User: Which surface of this MarR family transcriptional regulator from Pseudomonadota does the nanobody cover?

Target: MSTGFYKTMPEVDGRKRCVVGIRGQTEDPAYPVDIWFDSLKSVANVLSIENQQLLKIIAEYEPKTITELAALTGRAVSNVSRTLKTLKKYDLVTLIRSKNTLSARINHQEFVVVINNEK

Starting nanobody: QVQLQESGGGLVQAGGSLRLSCAASGYTSNIITMGWYRQAPGKEREFVAAINIDLEPMYADSVKGRFTISRDNAKNTVYLQMNSLKPEDTAVYYCAATRRRGVNPSIYWGQGTQVTVSS

Modelled complex:
């Protein structure tokens, strides 16, 4: 049962923000948590600046193949493939197969990481 | 701002060769990838080849083995050697460069150079 005045986080400029919780550090959040991580370190690893750049390119340029995405990011194809698998695990991207190609769509554009010390 | 200037397009018979060049000028620090896209009439723009700052090339399947991309980092110039040209390669070829600043990468486009391959 919700304990605050907020049931969903207010949108900013018409965009919904993804609420990220950290197990053991996010207690009674004011908004429902969309994605749970086990630690702040894992959040930093998964939402690294390099991976945020990858997500931005996917959203803005909609590359049609993993090879094109690798080219746009300057990362090796194998590196991009591994990163996309990780991002899919955390529901940060959806992988779309079309004929003989694989592409990605982002699921979230903005993130708020909740850490509170209320106890 | 980054400006891209293509050269080397033209008319060639099937089986022939052309070499495209693209020079970047302006604020060229942090250019991480340079490459080529092409667009034939009535078709969507498609990725052809790219090369990152570590000189690692990437190719679309349709051009592998026929096209070779190379890069001179000191001159901020990328080259596309196109061999064994086919009429299907007829398109406007656009130079592209990815510049990274923080989380928000920027992609810059040239004005294009026409490549026409006759039967």
């Amino acid at each position: 049962m919700s304990t605050g005045f907020y049931k969903t986080m207010p949108e900013v400029d018409g965009r919904k923000r993804c609420v990220v919780g950290i197990r053991g550090q996010t207690e009674d959040p004011a908004y429902p948590v969309d994605i749970w991580f086990d630690s702040l370190k894992s959040v930093a690893n998964v939402l690294s600046i390099e991976n945020q750049q990858l997500l931005k390119i996917i959203a803005e340029y909609e590359p049609k193949t993993i090879t094109e995405l690798a080219a746009l990011t300057g990362r090796a194809v194998s590196n991009v493939s591994r990163t996309l698998k990780t991002l899919k695990k955390y529901d940060l991207v959806t992988l779309i197969r079309s004929k003989n190609t694989l592409s990605a769509r982002i699921n979230h554009q903005e993130f708020v990481v909740v850490i509170n010390n209320e106890k | 701002q980054v400006q891209l200037q293509e050269s080397g397009g033209g008319l060639v018979q099937a089986g022939g060769s052309l070499r495209l060049s693209c020079a970047a000028s302006g604020y060229t620090s942090n250019i991480i990838t340079m490459g080529w896209y092409r667009q034939a009439p009535g078709k969507e723009r498609e990725f052809v080849a790219a090369i990152n700052i570590d000189l690692e090339p990437m190719y679309a399947d349709s051009v592998k083995g026929r096209f070779t991309i190379s890069r001179d980092n000191a001159k901020n110039t990328v080259y596309l050697q196109m061999n064994s040209l086919k009429p299907e390669d007829t398109a406007v070829y656009y130079c592209a460069a990815t510049r990274r600043r923080g989380v928000n990468p920027s992609i810059y486009w040239g004005q294009g150079t026409q490549v026409t391959v006759s039967s």

Advisor: It covers a mostly helical patch running from Ile49 to Gly74 of the target. CDR3 lies along the target's Gln53, Lys56, Ile57, Tyr61 and Leu72, CDR1 and CDR2 gather around its Ala71, and the framework meets its Lys64 and Glu68. Numbering is sequential along each chain and follows no antibody scheme. The structures are models, so every effect on binding is a prediction rather than a measurement.

User: What does changing the binder's Ile32 to Asn do?

Advisor: The substitution is predicted to be tolerated. In CDR1, Ile32 only grazes the target's Leu72, Thr73 and Gly74, and Asn still brushes the latter two, so there seems little to lose. The starting design remains the incumbent, the best so far, on which each mutant is built and against which it is judged.

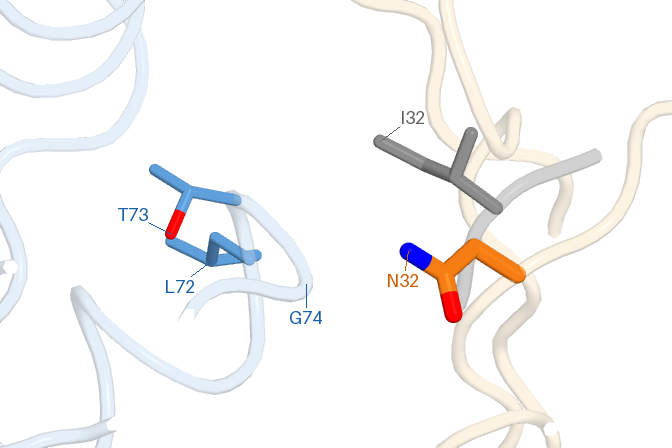
Ile32 to Asn is shown near the target's Leu72, Thr73 and Gly74, with the old side chain gray, the new one orange and target residues blue. Here and below, any dashes link polar atoms that lie close in one sampled model; the text goes by what most predictions agree on, which may be fewer bonds.

User: And Ile107 to Trp?

Advisor: This mutant is predicted to bind more weakly. Ile107 in CDR3 rests against the target's Tyr61 and Leu72. With Trp the nanobody cannot be placed reliably, so the new contacts are unknown, but the indole may be too bulky for that spot.

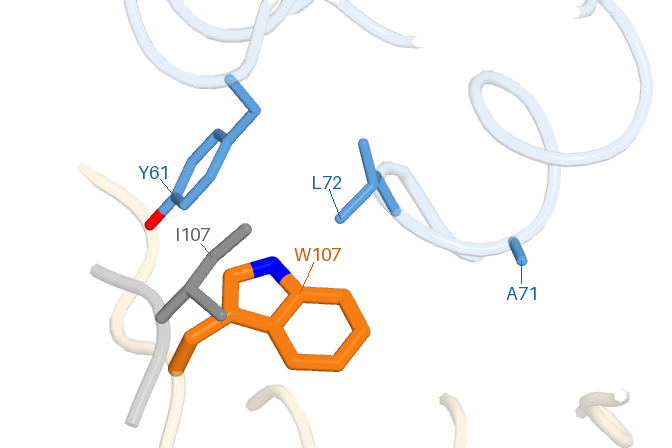
Ile107 to Trp is shown with the target's Tyr61, Ala71 and Leu72.

User: How does Met58 to Gln fare?

Advisor: Predicted affinity decreases. Met58 in CDR2 covers the target's Ala70 and Ala71, while the mutant's binding arrangement is uncertain. An amide at the reach of Gln may sit poorly against those methyl groups, though that is only an inference.

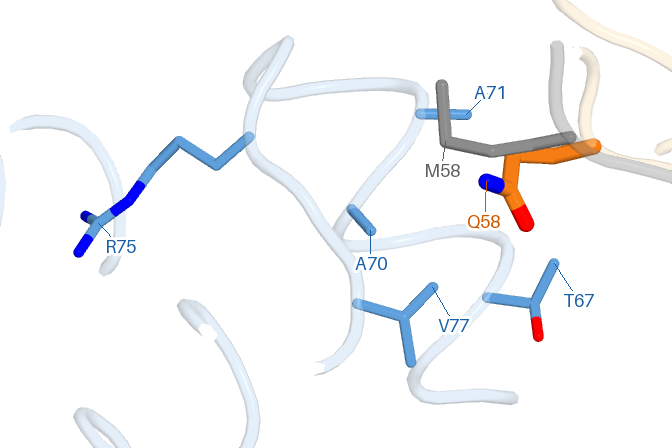
Met58 to Gln appears beside the target's Thr67, Ala70, Ala71, Arg75 and Val77.

User: What about Gly102 to Gln?

Advisor: Predicted affinity is about the same. This CDR3 residue hydrogen-bonds to the target's Gln53 through its backbone, which Gln does too. Elsewhere, gains and losses may cancel: the binder's Pro105, for example, adds a backbone hydrogen bond to the target's Tyr61, while its Val103 leaves the target's Ile49.

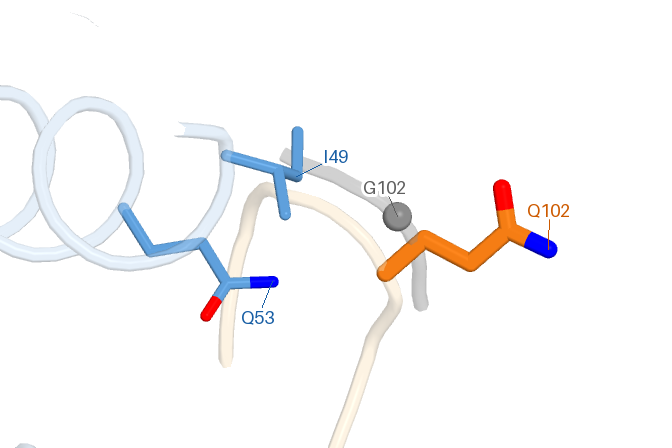
Gly102 to Gln is drawn with the target's Ile49 and Gln53.

User: What happens with Thr33 to Tyr?

Advisor: It is predicted to be severely damaging. Thr33 in CDR1 fits against the target's Ala71 and hydrogen-bonds to its backbone. No dependable model of the mutant complex emerges. Tyr also has a hydroxyl, but carries it beyond a large ring, probably too far out to preserve such a close fit.

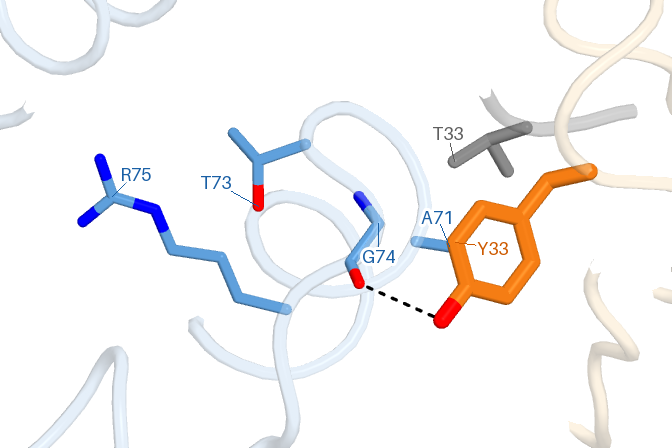
Thr33 to Tyr is shown beside the target's Ala71, Thr73, Gly74 and Arg75.

User: And Thr98 to Ser?

Advisor: This one is computed to be neutral. At this CDR3 position both residues hydrogen-bond to the backbone of the target's Leu72, and the methyl group of Thr apparently adds little in this setting.

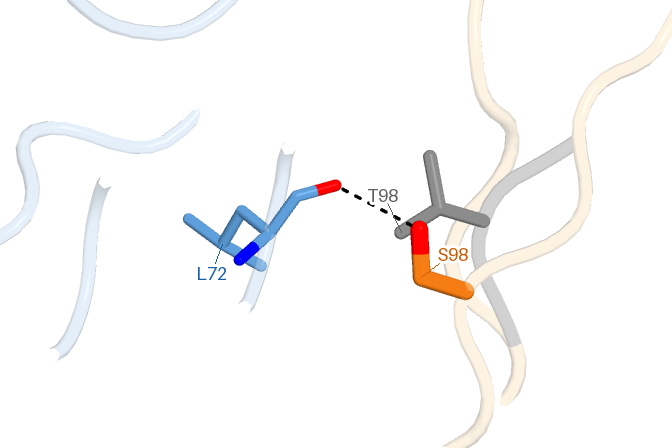
Thr98 to Ser appears with the target's Leu72.

User: What does Gly102 to Asn do?

Advisor: It is predicted to be tolerated. The backbone hydrogen bond to the target's Gln53 gives way to a glancing contact, which suggests that the bond is dispensable.

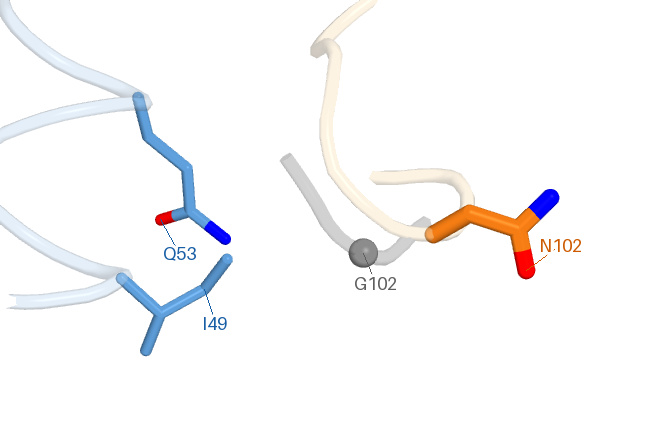
Gly102 to Asn is shown near the target's Ile49 and Gln53.

User: How about Ser29 to Pro?

Advisor: Predicted affinity holds level. Neither residue makes lasting contact with the target, and CDR1 seems to accept the more rigid proline.

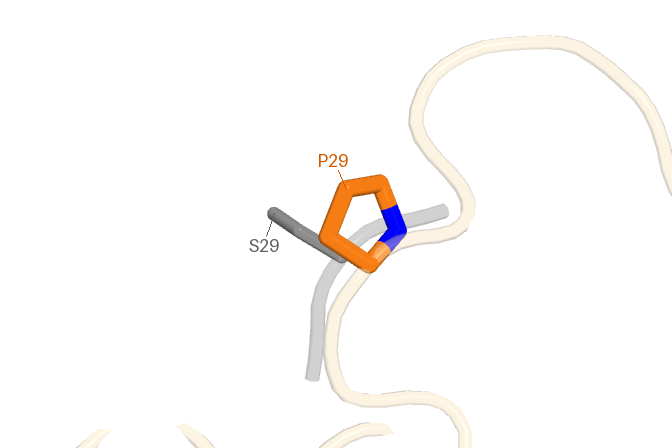
Ser29 to Pro is shown with no target residue near enough to draw.

User: And Tyr59 to Asp?

Advisor: The mutant is predicted to bind about as tightly as the incumbent. Either side chain at this CDR2 position only skims the target's Thr67. The binder's Leu55 and Pro105 gain contact with the target's Arg75 and Gln53, respectively, while its Arg100 loses a hydrogen bond to that glutamine.

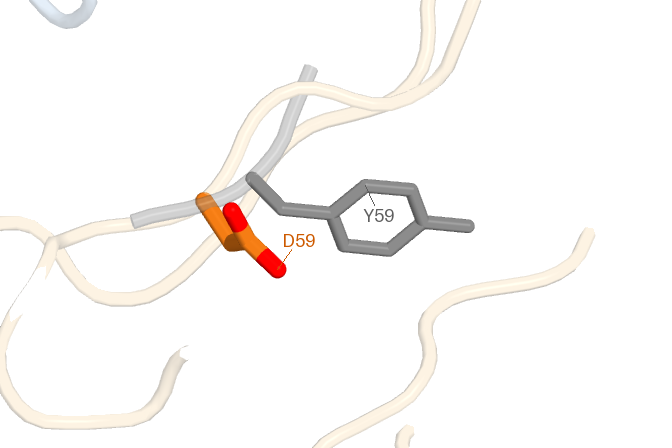
Tyr59 to Asp appears alone, with no target residue close enough to draw.

User: What comes of Val103 to Tyr?

Advisor: The substitution is computed to be neutral. Tyr keeps this CDR3 position's contact with the target's Ile49 and adds packing and a backbone hydrogen bond to its Gln53. The binder's Arg100 lets go of that same residue, so one partner may simply replace another.

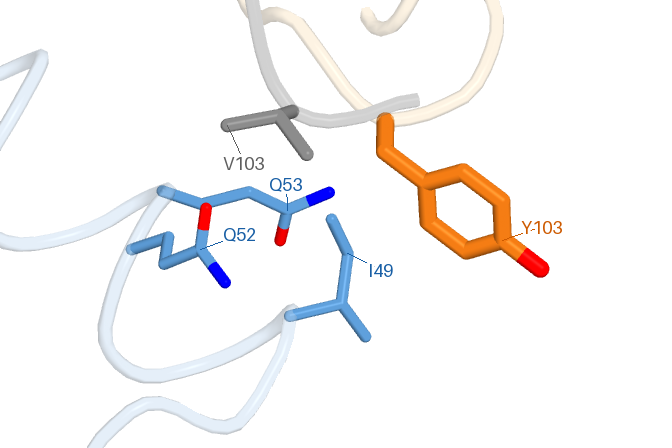
Val103 to Tyr is drawn with the target's Ile49, Gln52 and Gln53.

User: And Gly102 to Ser?

Advisor: Predicted affinity hardly moves. Ser loses the backbone hydrogen bond and only brushes the target's Gln53, and the binder's Arg100 loses its hold there as well. These hydrogen bonds to Gln53 therefore seem to be worth little.

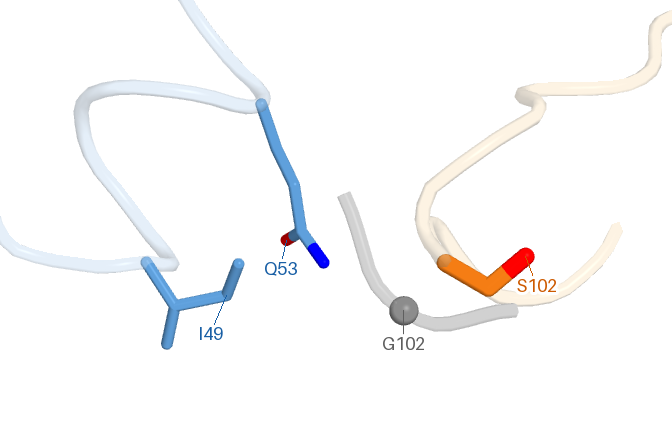
Gly102 to Ser appears beside the target's Ile49 and Gln53.

User: What about Met58 to Asn?

Advisor: It is predicted to be tolerated. Packing against the target's Ala70 and Ala71 loosens into light contact with them and their neighbors. Polarity alone thus cannot account for the Gln result, and the contacts do not explain why the two amides differ. The starting design is still the incumbent.

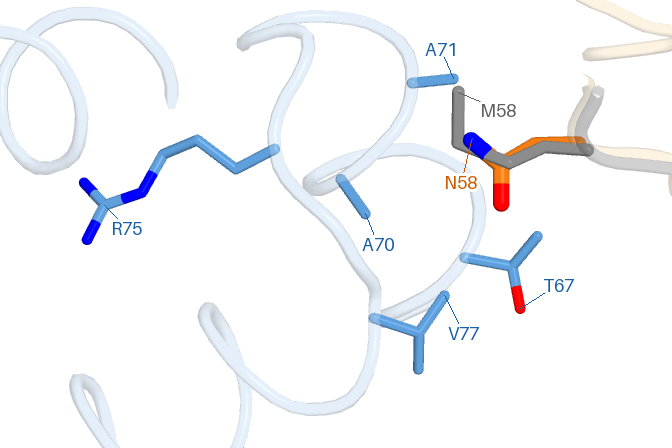
Met58 to Asn is shown with the target's Thr67, Ala70, Ala71, Arg75 and Val77.

User: How does Arg100 to Phe fare?

Advisor: This mutant is predicted to bind far more tightly and becomes the incumbent. Arg100 in CDR3 lies against the target's Gln53 and hydrogen-bonds to it. Phe gives up the bond but spans the target's Gln53, Ile57 and Thr73. The binder's Met58, Thr98 and Pro105 also gain packing against the target's Val77, Leu72 and Tyr61, respectively. The ring probably buries nonpolar surface without the cost of pulling a charge out of water.

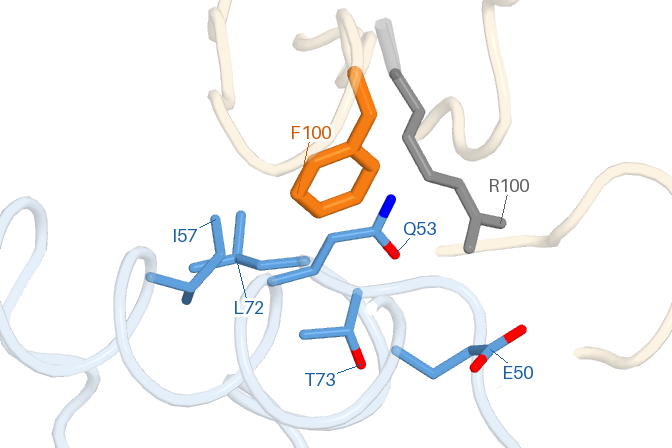
Arg100 to Phe is drawn among the target's Glu50, Gln53, Ile57, Leu72 and Thr73.

User: With Phe100 in place, what does Met58 to Ser do?

Advisor: Predicted affinity is essentially unchanged. Met here covers the target's Thr67, Ala70, Ala71 and Val77, whereas Ser only just reaches Thr67 and Ala71. A new backbone hydrogen bond from the binder's Ile107 to the target's Tyr61 may compensate, or Met's packing may matter little. The incumbent keeps Met.

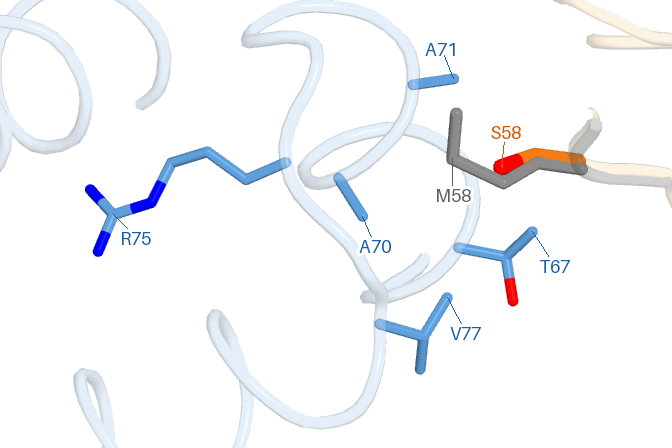
Met58 to Ser appears near the target's Thr67, Ala70, Ala71, Arg75 and Val77.

User: And Glu56 to Leu?

Advisor: The substitution is predicted to be advantageous and is carried forward. Glu56 in CDR2 scarcely meets Ala76 in a target loop, while Leu settles against it, although the binder's Met58 slips off the target's Val77. A hydrocarbon side chain likely suits alanine's methyl group better than a carboxylate does.

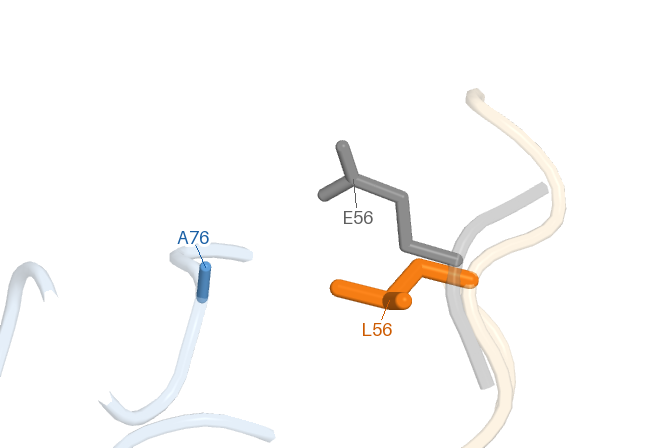
Glu56 to Leu is shown with the target's Ala76.

User: What happens with Thr98 to Val?

Advisor: Predicted affinity increases, making this mutant the incumbent. By this stage Thr98 rests against the target's Leu72 without its earlier hydrogen bond. Val has nearly the same shape and keeps the contact, so the gain plausibly comes from exchanging a hydroxyl that no longer bonds to the target for a methyl group.

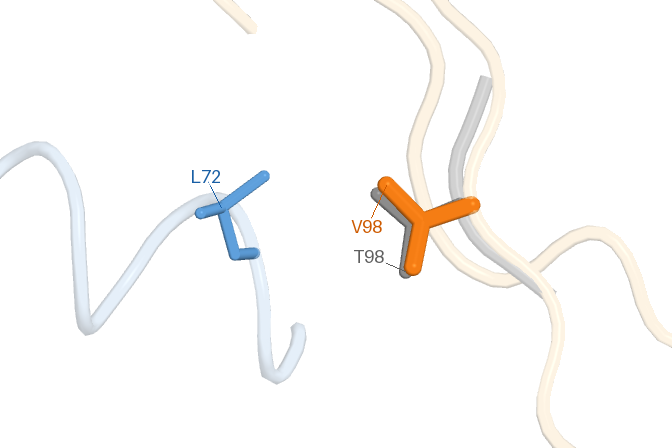
Thr98 to Val is drawn beside the target's Leu72.

User: How about Val103 to Ile?

Advisor: It is computed to be neutral, so Val stays. Both lie against the target's Ile49 and Gln52, and the longer Ile also reaches its Lys56, with no evident benefit.

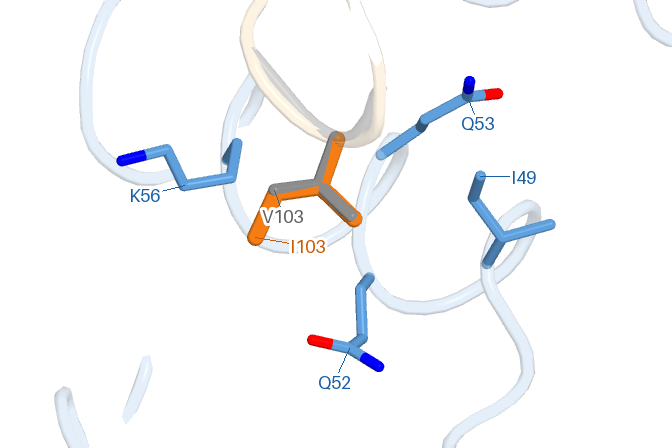
Val103 to Ile appears with the target's Ile49, Gln52, Gln53 and Lys56.

User: Which design is best overall?

Advisor: It is the one combining Arg100 to Phe, Glu56 to Leu and Thr98 to Val. It is predicted to bind far more tightly than the starting nanobody, and its interface is modeled with confidence.

Its sequence is: QVQLQESGGGLVQAGGSLRLSCAASGYTSNIITMGWYRQAPGKEREFVAAINIDLLPMYADSVKGRFTISRDNAKNTVYLQMNSLKPEDTAVYYCAAVRFRGVNPSIYWGQGTQVTVSS

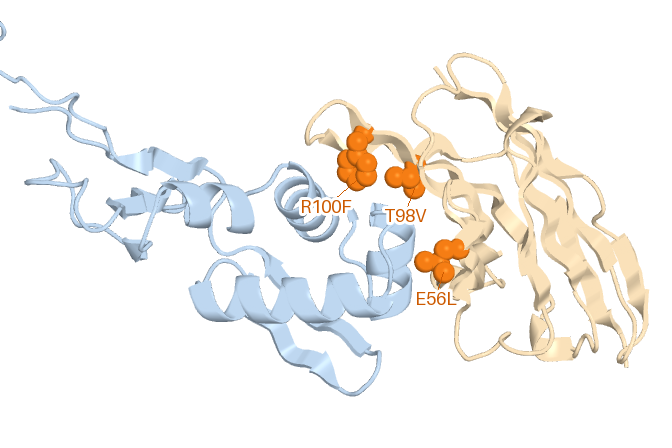
The whole final complex shows the target in pale blue and the binder in pale orange, with the changed side chains Leu56, Val98 and Phe100 as orange spheres.

User: What does this target want from a binder?

Advisor: The predictions favor nonpolar side chains at three binder positions: above all an aromatic ring at 100 across the target's Gln53, Ile57 and Thr73, then Leu at 56 against its Ala76 and Val at 98 against its Leu72. They also favor keeping the small, hydrogen-bonding Thr33 at the target's Ala71 and the aliphatic Ile107 at its Tyr61 and Leu72.

Around these, the binder's Tyr37, Asn52 and Asn104 hydrogen-bond to the target's Glu68, Gly74 backbone and Lys56, respectively. Its Glu44 forms a salt bridge with the target's Lys64, and its Phe47 and Pro105 add packing, though no mutant tests any of these.

Binder positions 29, 32, 59, 102 and 103 accept the substitutions tried without predicted gain, and 58 accepts Asn or Ser. The changes to avoid, on these predictions, are Gln at 58, Trp at 107 and especially Tyr at 33.